# Substitutions in a minibinder against Holliday junction resolvase

The target is the Holliday junction resolvase Hjc from Rhodobacterales, possibly one domain of it: MSRKSREKGASFEREVAGQLHDRLGITFRRDLEQYRAAEHGDLIADDPAFPFALECKRHATGISCLAAWKVQAVAAATATGKRPAVIFRFDRQPTRVAIPLSALCDAWPADQWAEVTLDGFCLLAREIMAEWPAWKPNDYRDLRDRIVSEAAE

The starting design is a 68-residue, three-helix minibinder: SAAILRYVVARLANAAADEFGGPAYELLKRLRAVAQRYEDVELTPEELARVIEEMERLTREFVRRERQ

Predicted structure:
């Protein structure tokens, strides 16, 4: 991984944390232990009630959220009892957020992912936070298997 | 009753967030605290109305402060 690539990723994480703070009022910190295998989520909310585990990915080229990023988000969500989300951006493209539909509504397909804007994600997150205490962690283990299978196609 | 109060919290907090963004998170936390007092309590219609009025008053005070 090049120095430029690491700097781009760190800069994106700080930018996203600021944008989330401006919209949600929650402080997000970069995971300082990012080289450890156990903990998950690139951005960590200072409010533990925040419902998502956030992966934050910046790449030069691409069109859609990578399966590997989805796998990471599902692993982080499983480990923390939260919902998976991938915040990502490619060069010359807007920031997007990928969320599995089952993280928004239990009745919705587990193997389908929506992409929304960052503003759209913040709207969804506010709705979820307002529905306490009804929020419950979902079991996303089957979703991981589907992502891996689809990528092996 | 608890479902009604959760709905009112969401309506008020999201409307404030549309106008003010991040600062409205404090309003959400305050409204949730009011609603949580009654989470397992059955309220009469009169009691429910008073709780909703309290939530609306908190929201108006928040909006007034943020617009200054």
């Amino acid at each position: 991984m090049s120095r430029k690539s690491r700097e781009k990723g760190a800069s994106f994480e700080r930018e996203v944390a600021g944008q989330l703070h401006d919209r949600l009022g929650i402080t997000f910190r970069r995971d300082l232990e990012q080289y450890r295998a156990a903990e998950h989520g690139d951005l960590i909310a200072d409010d533990p009630a925040f419902p998502f585990a956030l992966e934050c990915k910046r790449h030069a080229t691409g069109i859609s959220c990578l399966a590997a990023w989805k796998v990471q988000a599902v692993a982080a969500a499983t480990a923390t009892g939260k919902r998976p989300a991938v915040i990502f951006r490619f060069d010359r493209q807007p920031t997007r957020v990928a969320i599995p539909l089952s993280a928004l509504c239990d009745a919705w397909p587990a193997d389908q992912w929506a992409e929304v804007t960052l503003d759209g994600f913040c709207l969804l997150a506010r709705e979820i936070m307002a529905e306490w205490p009804a929020w419950k962690p979902n079991d996303y283990r089957d979703l991981r298997d589907r992502i891996v299978s689809e990528a092996a196609e | 009753s608890a479902a009604i109060l959760r709905y009112v919290v969401a309506r008020l907090a999201n409307a404030a967030a549309d106008e003010f963004g991040g600062p409205a998170y404090e309003l959400l936390k305050r409204l949730r605290a009011v609603a949580q007092r009654y989470e397992d309590v059955e309220l009469t219609p009169e009691e429910l109305a008073r709780v909703i009025e309290e939530m609306e008053r908190l929201t108006r005070e928040f909006v007034r402060r943020e617009r200054q």

The site on Hjc comprises helical residues H21 to L24, L123, R126, E127 and M129 to E131, with loop residues G25, I26, D47, A49 and W132 to A134. Nothing here is measured: structures and effects on binding are all computed.

Each candidate is built on the reference, the best design so far, and compared with it. The first reference is the starting design, which has no reliable placement on Hjc. Residues belong to the binder unless assigned to Hjc or the target.

1. D18→Y + Y25→F puts an aromatic ring on helix 1 and removes a hydroxyl from helix 2; neither original residue has assignable contacts. The candidate underperforms in silico. Its placement is also uncertain, so the structure offers no reason.

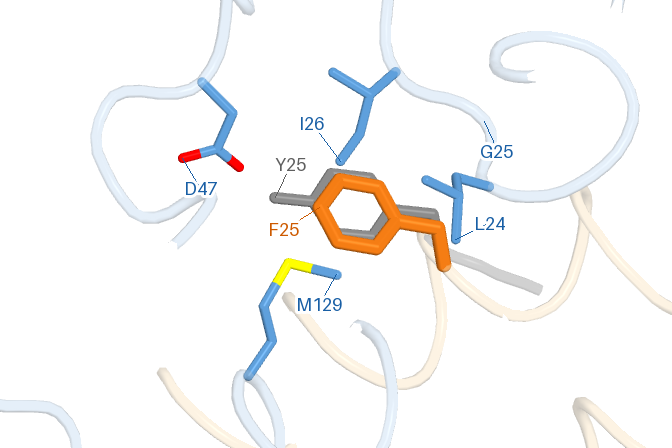
Y25→F with Hjc L24, G25, I26, D47 and M129; in close-ups the old side chain is gray, the new one orange and the target blue. In every panel, a dashed line is a polar contact in that particular model; only those that persist from model to model count as bonds in the text.

2. Y25→Q + E39→R trades the helix 2 ring for an amide and reverses a loop charge. The pair is predicted to impair binding, and no dependable interface emerges.

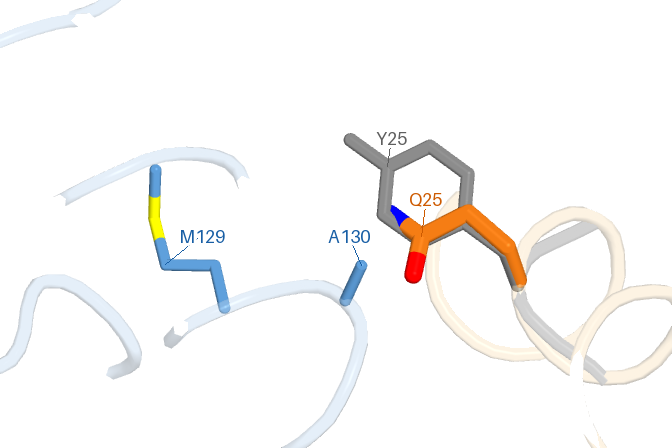
Y25→Q with Hjc M129 and A130, the old binder superposed on the new placement.

3. R6→F + N14→Y replaces two polar side chains on helix 1 with aromatics. This is computed to be unfavorable. The added nonpolar surface does not settle where the binder sits.

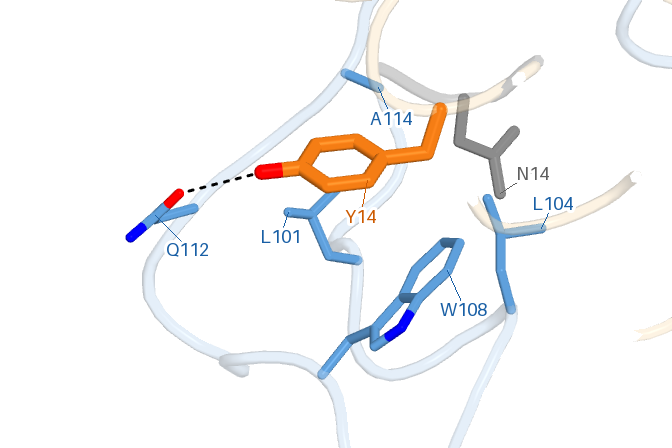
N14→Y with Hjc L101, L104, W108, Q112 and A114, the old binder overlaid on the new.

4. A3→E + L28→Y adds an acid early in helix 1 and a phenol on helix 2. Predicted binding is essentially unchanged. The binder's position remains unresolved, and neither substitution is kept.

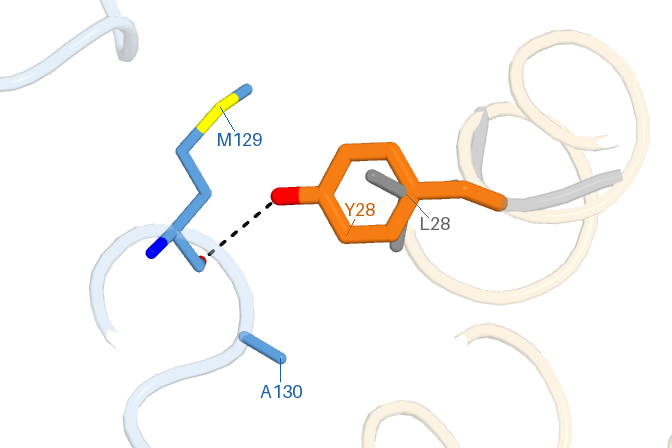
L28→Y with Hjc M129 and A130, the old binder overlaid on the new.

5. A17→V + R32→L modestly enlarges a helix 1 side chain and removes a positive charge from helix 2. The combination is expected to hurt, with no trustworthy contacts to explain why.

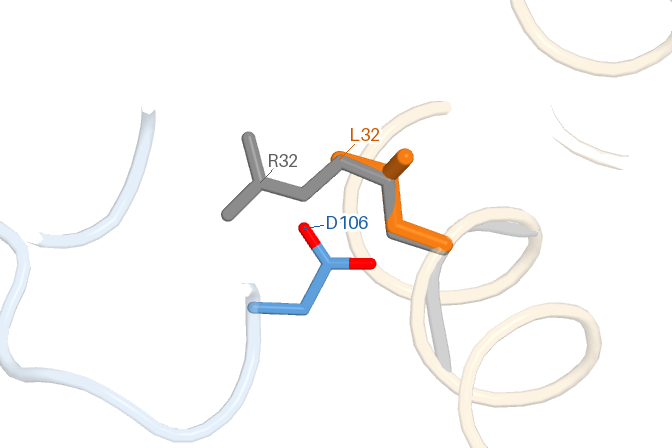
R32→L with Hjc D106, the old binder overlaid on the new.

6. G22→V + L28→E introduces a branched side chain and an acid into helix 2. It underperforms the starting design in silico, and the docking is again too uncertain to interpret.

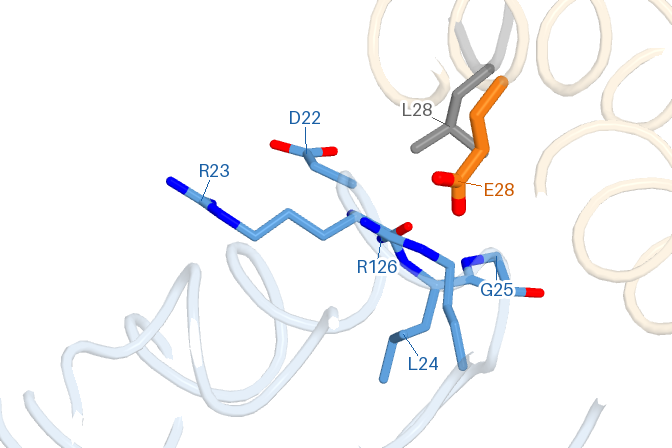
L28→E with Hjc D22, R23, L24, G25 and R126, the old binder overlaid on the new.

7. V9→I + A17→W enlarges two helix 1 residues that have no defined partners. The pair is predicted to improve binding greatly and becomes the reference. The binder now takes a definite position: W17 lies against Hjc R126 and M129 and hydrogen-bonds to the backbone of Hjc L24, while I9 only grazes Hjc A130. An indole plausibly suits this spot because it can cover long arginine and methionine side chains while offering its NH to a carbonyl.

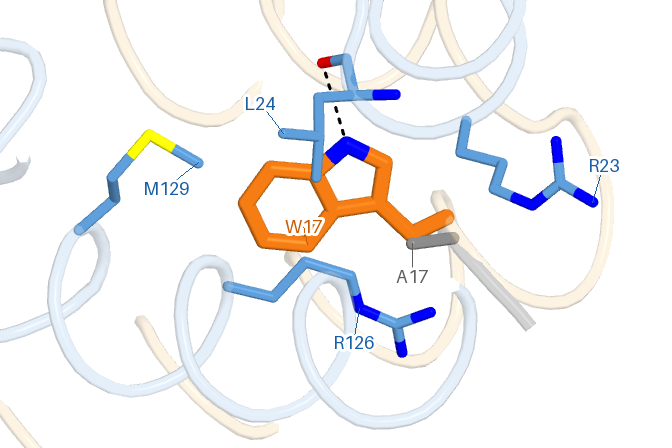
A17→W with Hjc R23, L24, R126 and M129.

8. Q36→E + V63→I alters a helix 2 residue that brushes Hjc W132 and a helix 3 residue with no persistent target contact. The computed effect is neutral, so the reference stands. E36 and I63 are as peripheral as their predecessors.

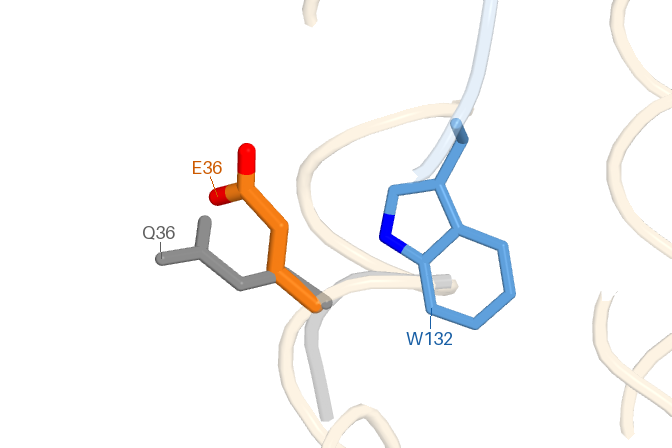
Q36→E with Hjc W132.

9. I9→V + Q36→E changes two residues in glancing contact with Hjc, at its A130 and W132 respectively. The candidate runs level with the reference in silico and is not kept. V9 still skims Hjc A130, E36 rests on Hjc W132, and R6 shifts from Hjc E131 to P133. Since valine can return at little apparent cost, W17 probably supplies most of the gain in candidate 7.

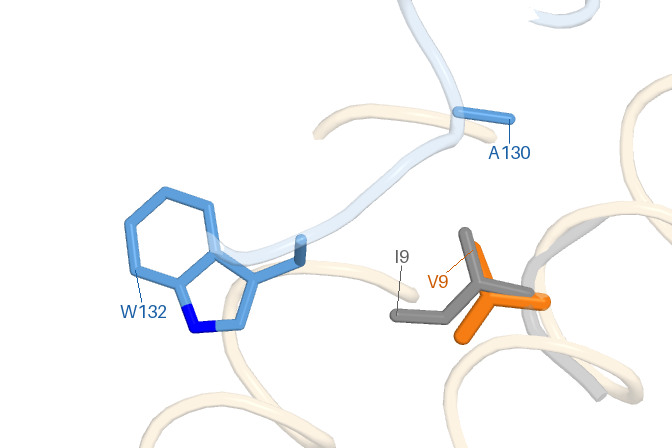
I9→V with Hjc A130 and W132.

10. Y25→H + R32→V acts on helix 2, where Y25 lies across Hjc G25, I26 and D47, hydrogen-bonding to the last, and R32 hydrogen-bonds to the backbone of Hjc M129. The result is computed to be strongly unfavorable. H25 keeps the bond to Hjc D47 but not the packing against it, and V32 makes no lasting target contact. Although A10 settles onto Hjc A130, the bonds from N14 to Hjc E127 and from W17 to Hjc L24 disappear. The shorter side chains may therefore unseat helix 1 as well.

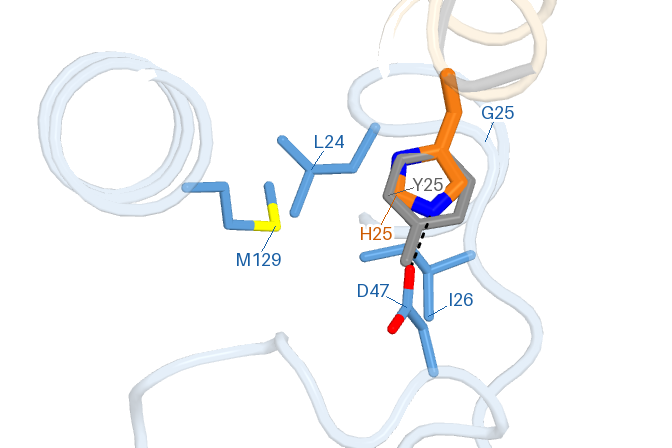
Y25→H with Hjc G25, I26 and D47, the old binder overlaid on the new.

11. A10→I + E39→D enlarges a helix 1 residue just touching Hjc A130 and shortens a loop residue resting on Hjc W132. This is expected to hurt binding. Yet I10 now packs against Hjc A130, and D39 adds a hydrogen bond to Hjc W132, so the contacts do not explain the loss.

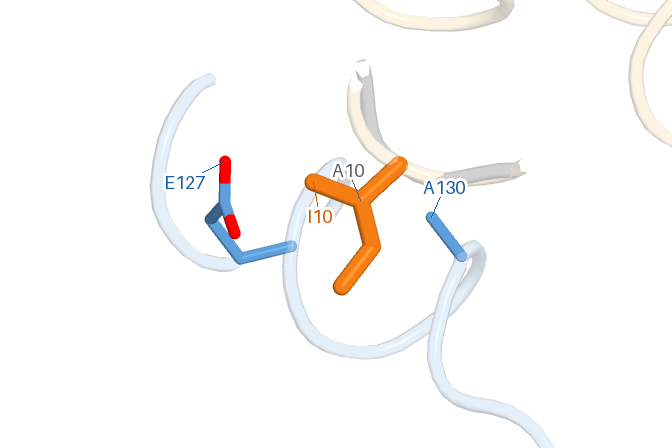
A10→I with Hjc E127 and A130.

12. L5→I + V34→I changes a helix 1 leucine lying against Hjc W132 and a helix 2 valine with no stable target partner. The prediction hardly moves, and the reference stays. I5 keeps the same contact and I34 gains none, as one might expect of conservative swaps.

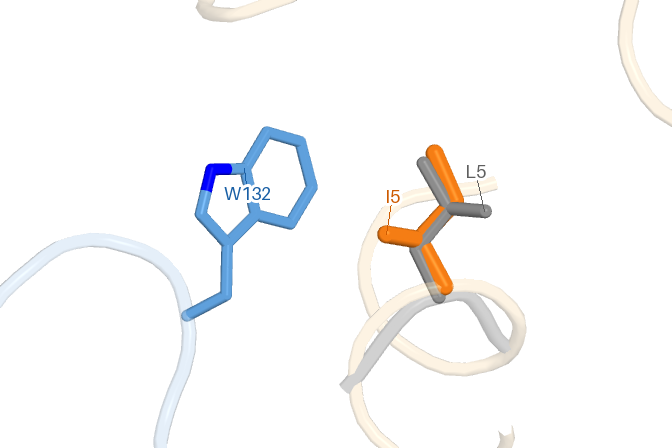
L5→I with Hjc W132.

13. L28→Y + Q36→E replaces the helix 2 leucine sitting on Hjc M129 and A130, together with the glutamine at the edge of Hjc W132. The candidate far outperforms the reference in silico, and both substitutions carry forward. Y28 stays against Hjc M129 and hydrogen-bonds to its backbone. R32 gives up that backbone for a salt bridge with Hjc D47, and R6 forms another with Hjc E131. E36 remains marginal and appears in two neutral candidates, so tyrosine is the likelier cause, though it is never tested alone. The same tyrosine brings no evident gain in candidate 4, perhaps because it needs W17 to seat the binder first.

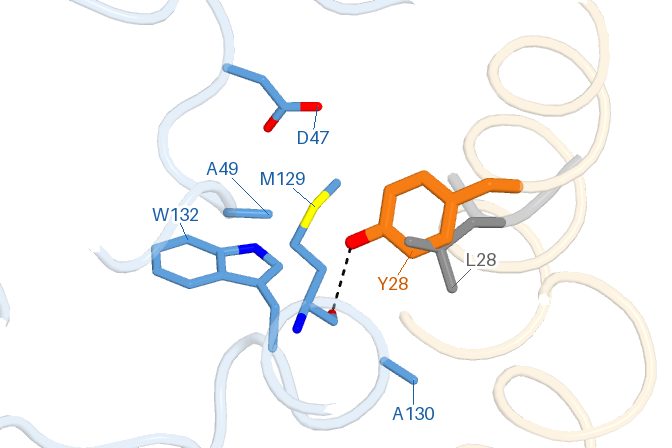
L28→Y with Hjc D47, A49, M129, A130 and W132.

14. N14→Q + W17→Y alters neighboring turns of helix 1. N14 packs against Hjc R126 and hydrogen-bonds to it and to Hjc E127; W17 spans Hjc L24, R126 and M129. The pair is predicted to impair binding severely, and the binder loses its defined position. Both swaps preserve chemical class, which suggests that exact reach and shape matter at one or both positions.

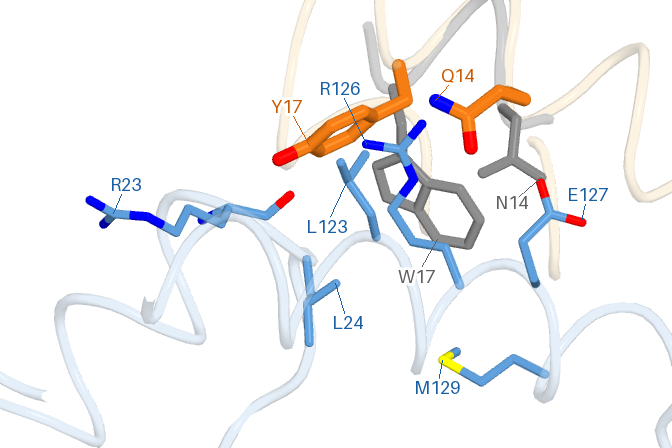
N14→Q + W17→Y with Hjc L24, R126, E127 and M129, the candidate superposed on the reference.

15. Y25→L + Y28→M exchanges both helix 2 tyrosines, whose hydrogen bonds go to Hjc D47 and the backbone of Hjc M129. It underperforms by a wide margin in silico. L25 still covers Hjc G25 and I26, and M28 covers Hjc M129 and A130, but both bonds are gone, as are the R6 and R32 salt bridges and R32's contact with Hjc W132. New packing of A2 and L5 on Hjc W132 and a K29 salt bridge to Hjc D47 do not compensate. Nonpolar bulk alone seems insufficient here.

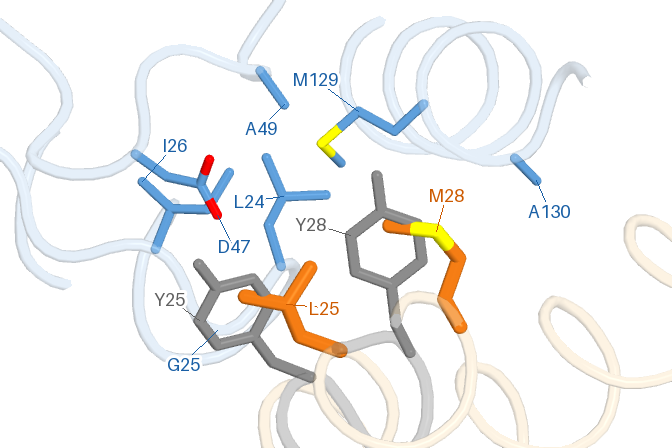
Y25→L + Y28→M with Hjc G25, I26, D47, M129 and A130.

16. D18→L + Y28→R replaces the helix 1 acid paired with Hjc R126 and the tyrosine on Hjc M129. The change is computed to be highly unfavorable, leaving no reliable arrangement of the complex. Losing the salt bridge, the ring or both could be responsible.

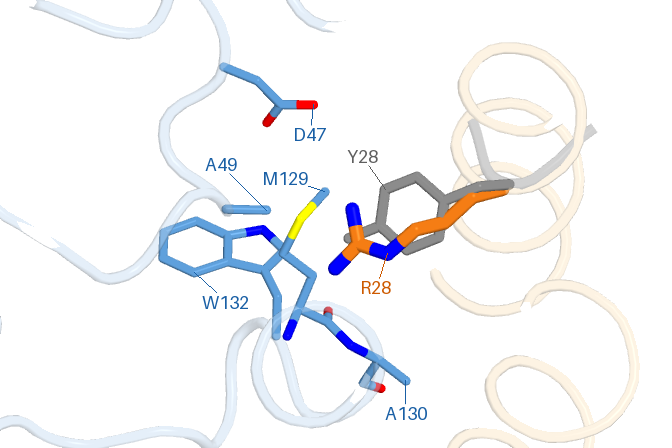
Y28→R with Hjc D47, A49, M129, A130 and W132, the candidate superposed on the reference.

17. A10→H + R32→K changes an alanine lightly touching Hjc E127 and A130, and the arginine that pairs with Hjc D47 and leans on Hjc W132. This is expected to hurt badly, and the binder can no longer be placed with confidence. Histidine may crowd the target helix, consistent with the decline accompanying isoleucine in candidate 11. Lysine may also be a poor stand-in for the flat guanidinium group; the two effects cannot be separated.

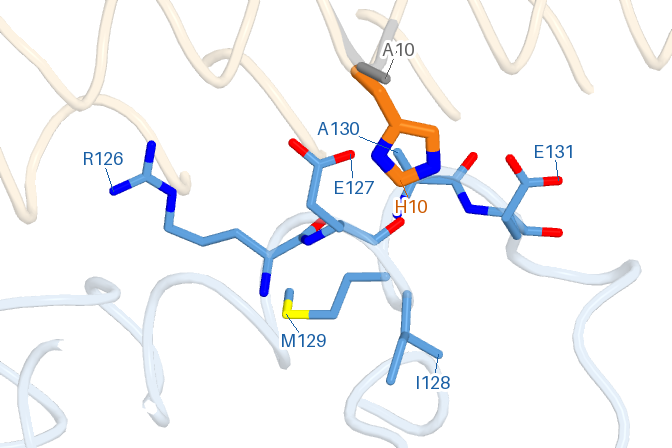
A10→H with Hjc R126 through E131, the candidate superposed on the reference.

The best design overall is candidate 13, carrying V9→I + A17→W + L28→Y + Q36→E: SAAILRYVIARLANAAWDEFGGPAYELYKRLRAVAERYEDVELTPEELARVIEEMERLTREFVRRERQ

It far outperforms the starting design in silico, with a confidently predicted interface.

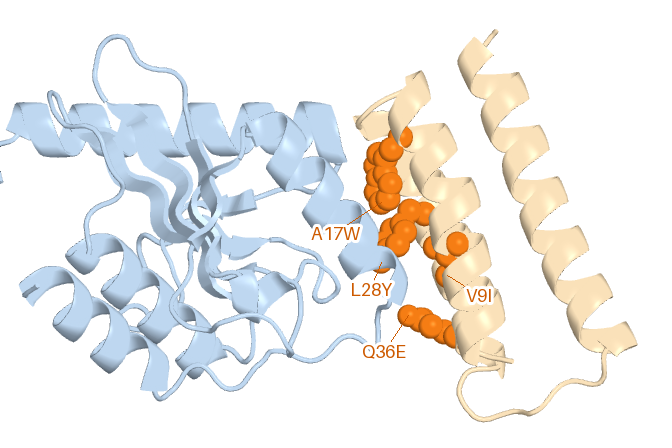
The final complex, with Hjc pale blue, the binder pale orange and the side chains that differ from the start as orange spheres.

Against this target, the predictions favor aromatics that both pack and hydrogen-bond: tryptophan at 17 over Hjc R126 and M129, reaching the Hjc L24 backbone; tyrosine at 28 on Hjc M129; and tyrosine at 25 across Hjc G25, I26 and D47. Around them they favor matched polar partners, with N14 bridging Hjc R126 and E127, D18 facing Hjc R126, and arginines at 6, 11 and 32 facing Hjc E131, E127 and D47 respectively. G22 adds a backbone-to-backbone bond with Hjc D22.

Positions 5, 9, 34, 36 and 63 appear to tolerate conservative changes. Because substitutions come in pairs, the individual warnings are inferences, but the predictions argue against bulk at 10, aliphatic replacements for the two tyrosines, removing the acid at 18, and even similar-looking substitutes for N14, W17 or R32.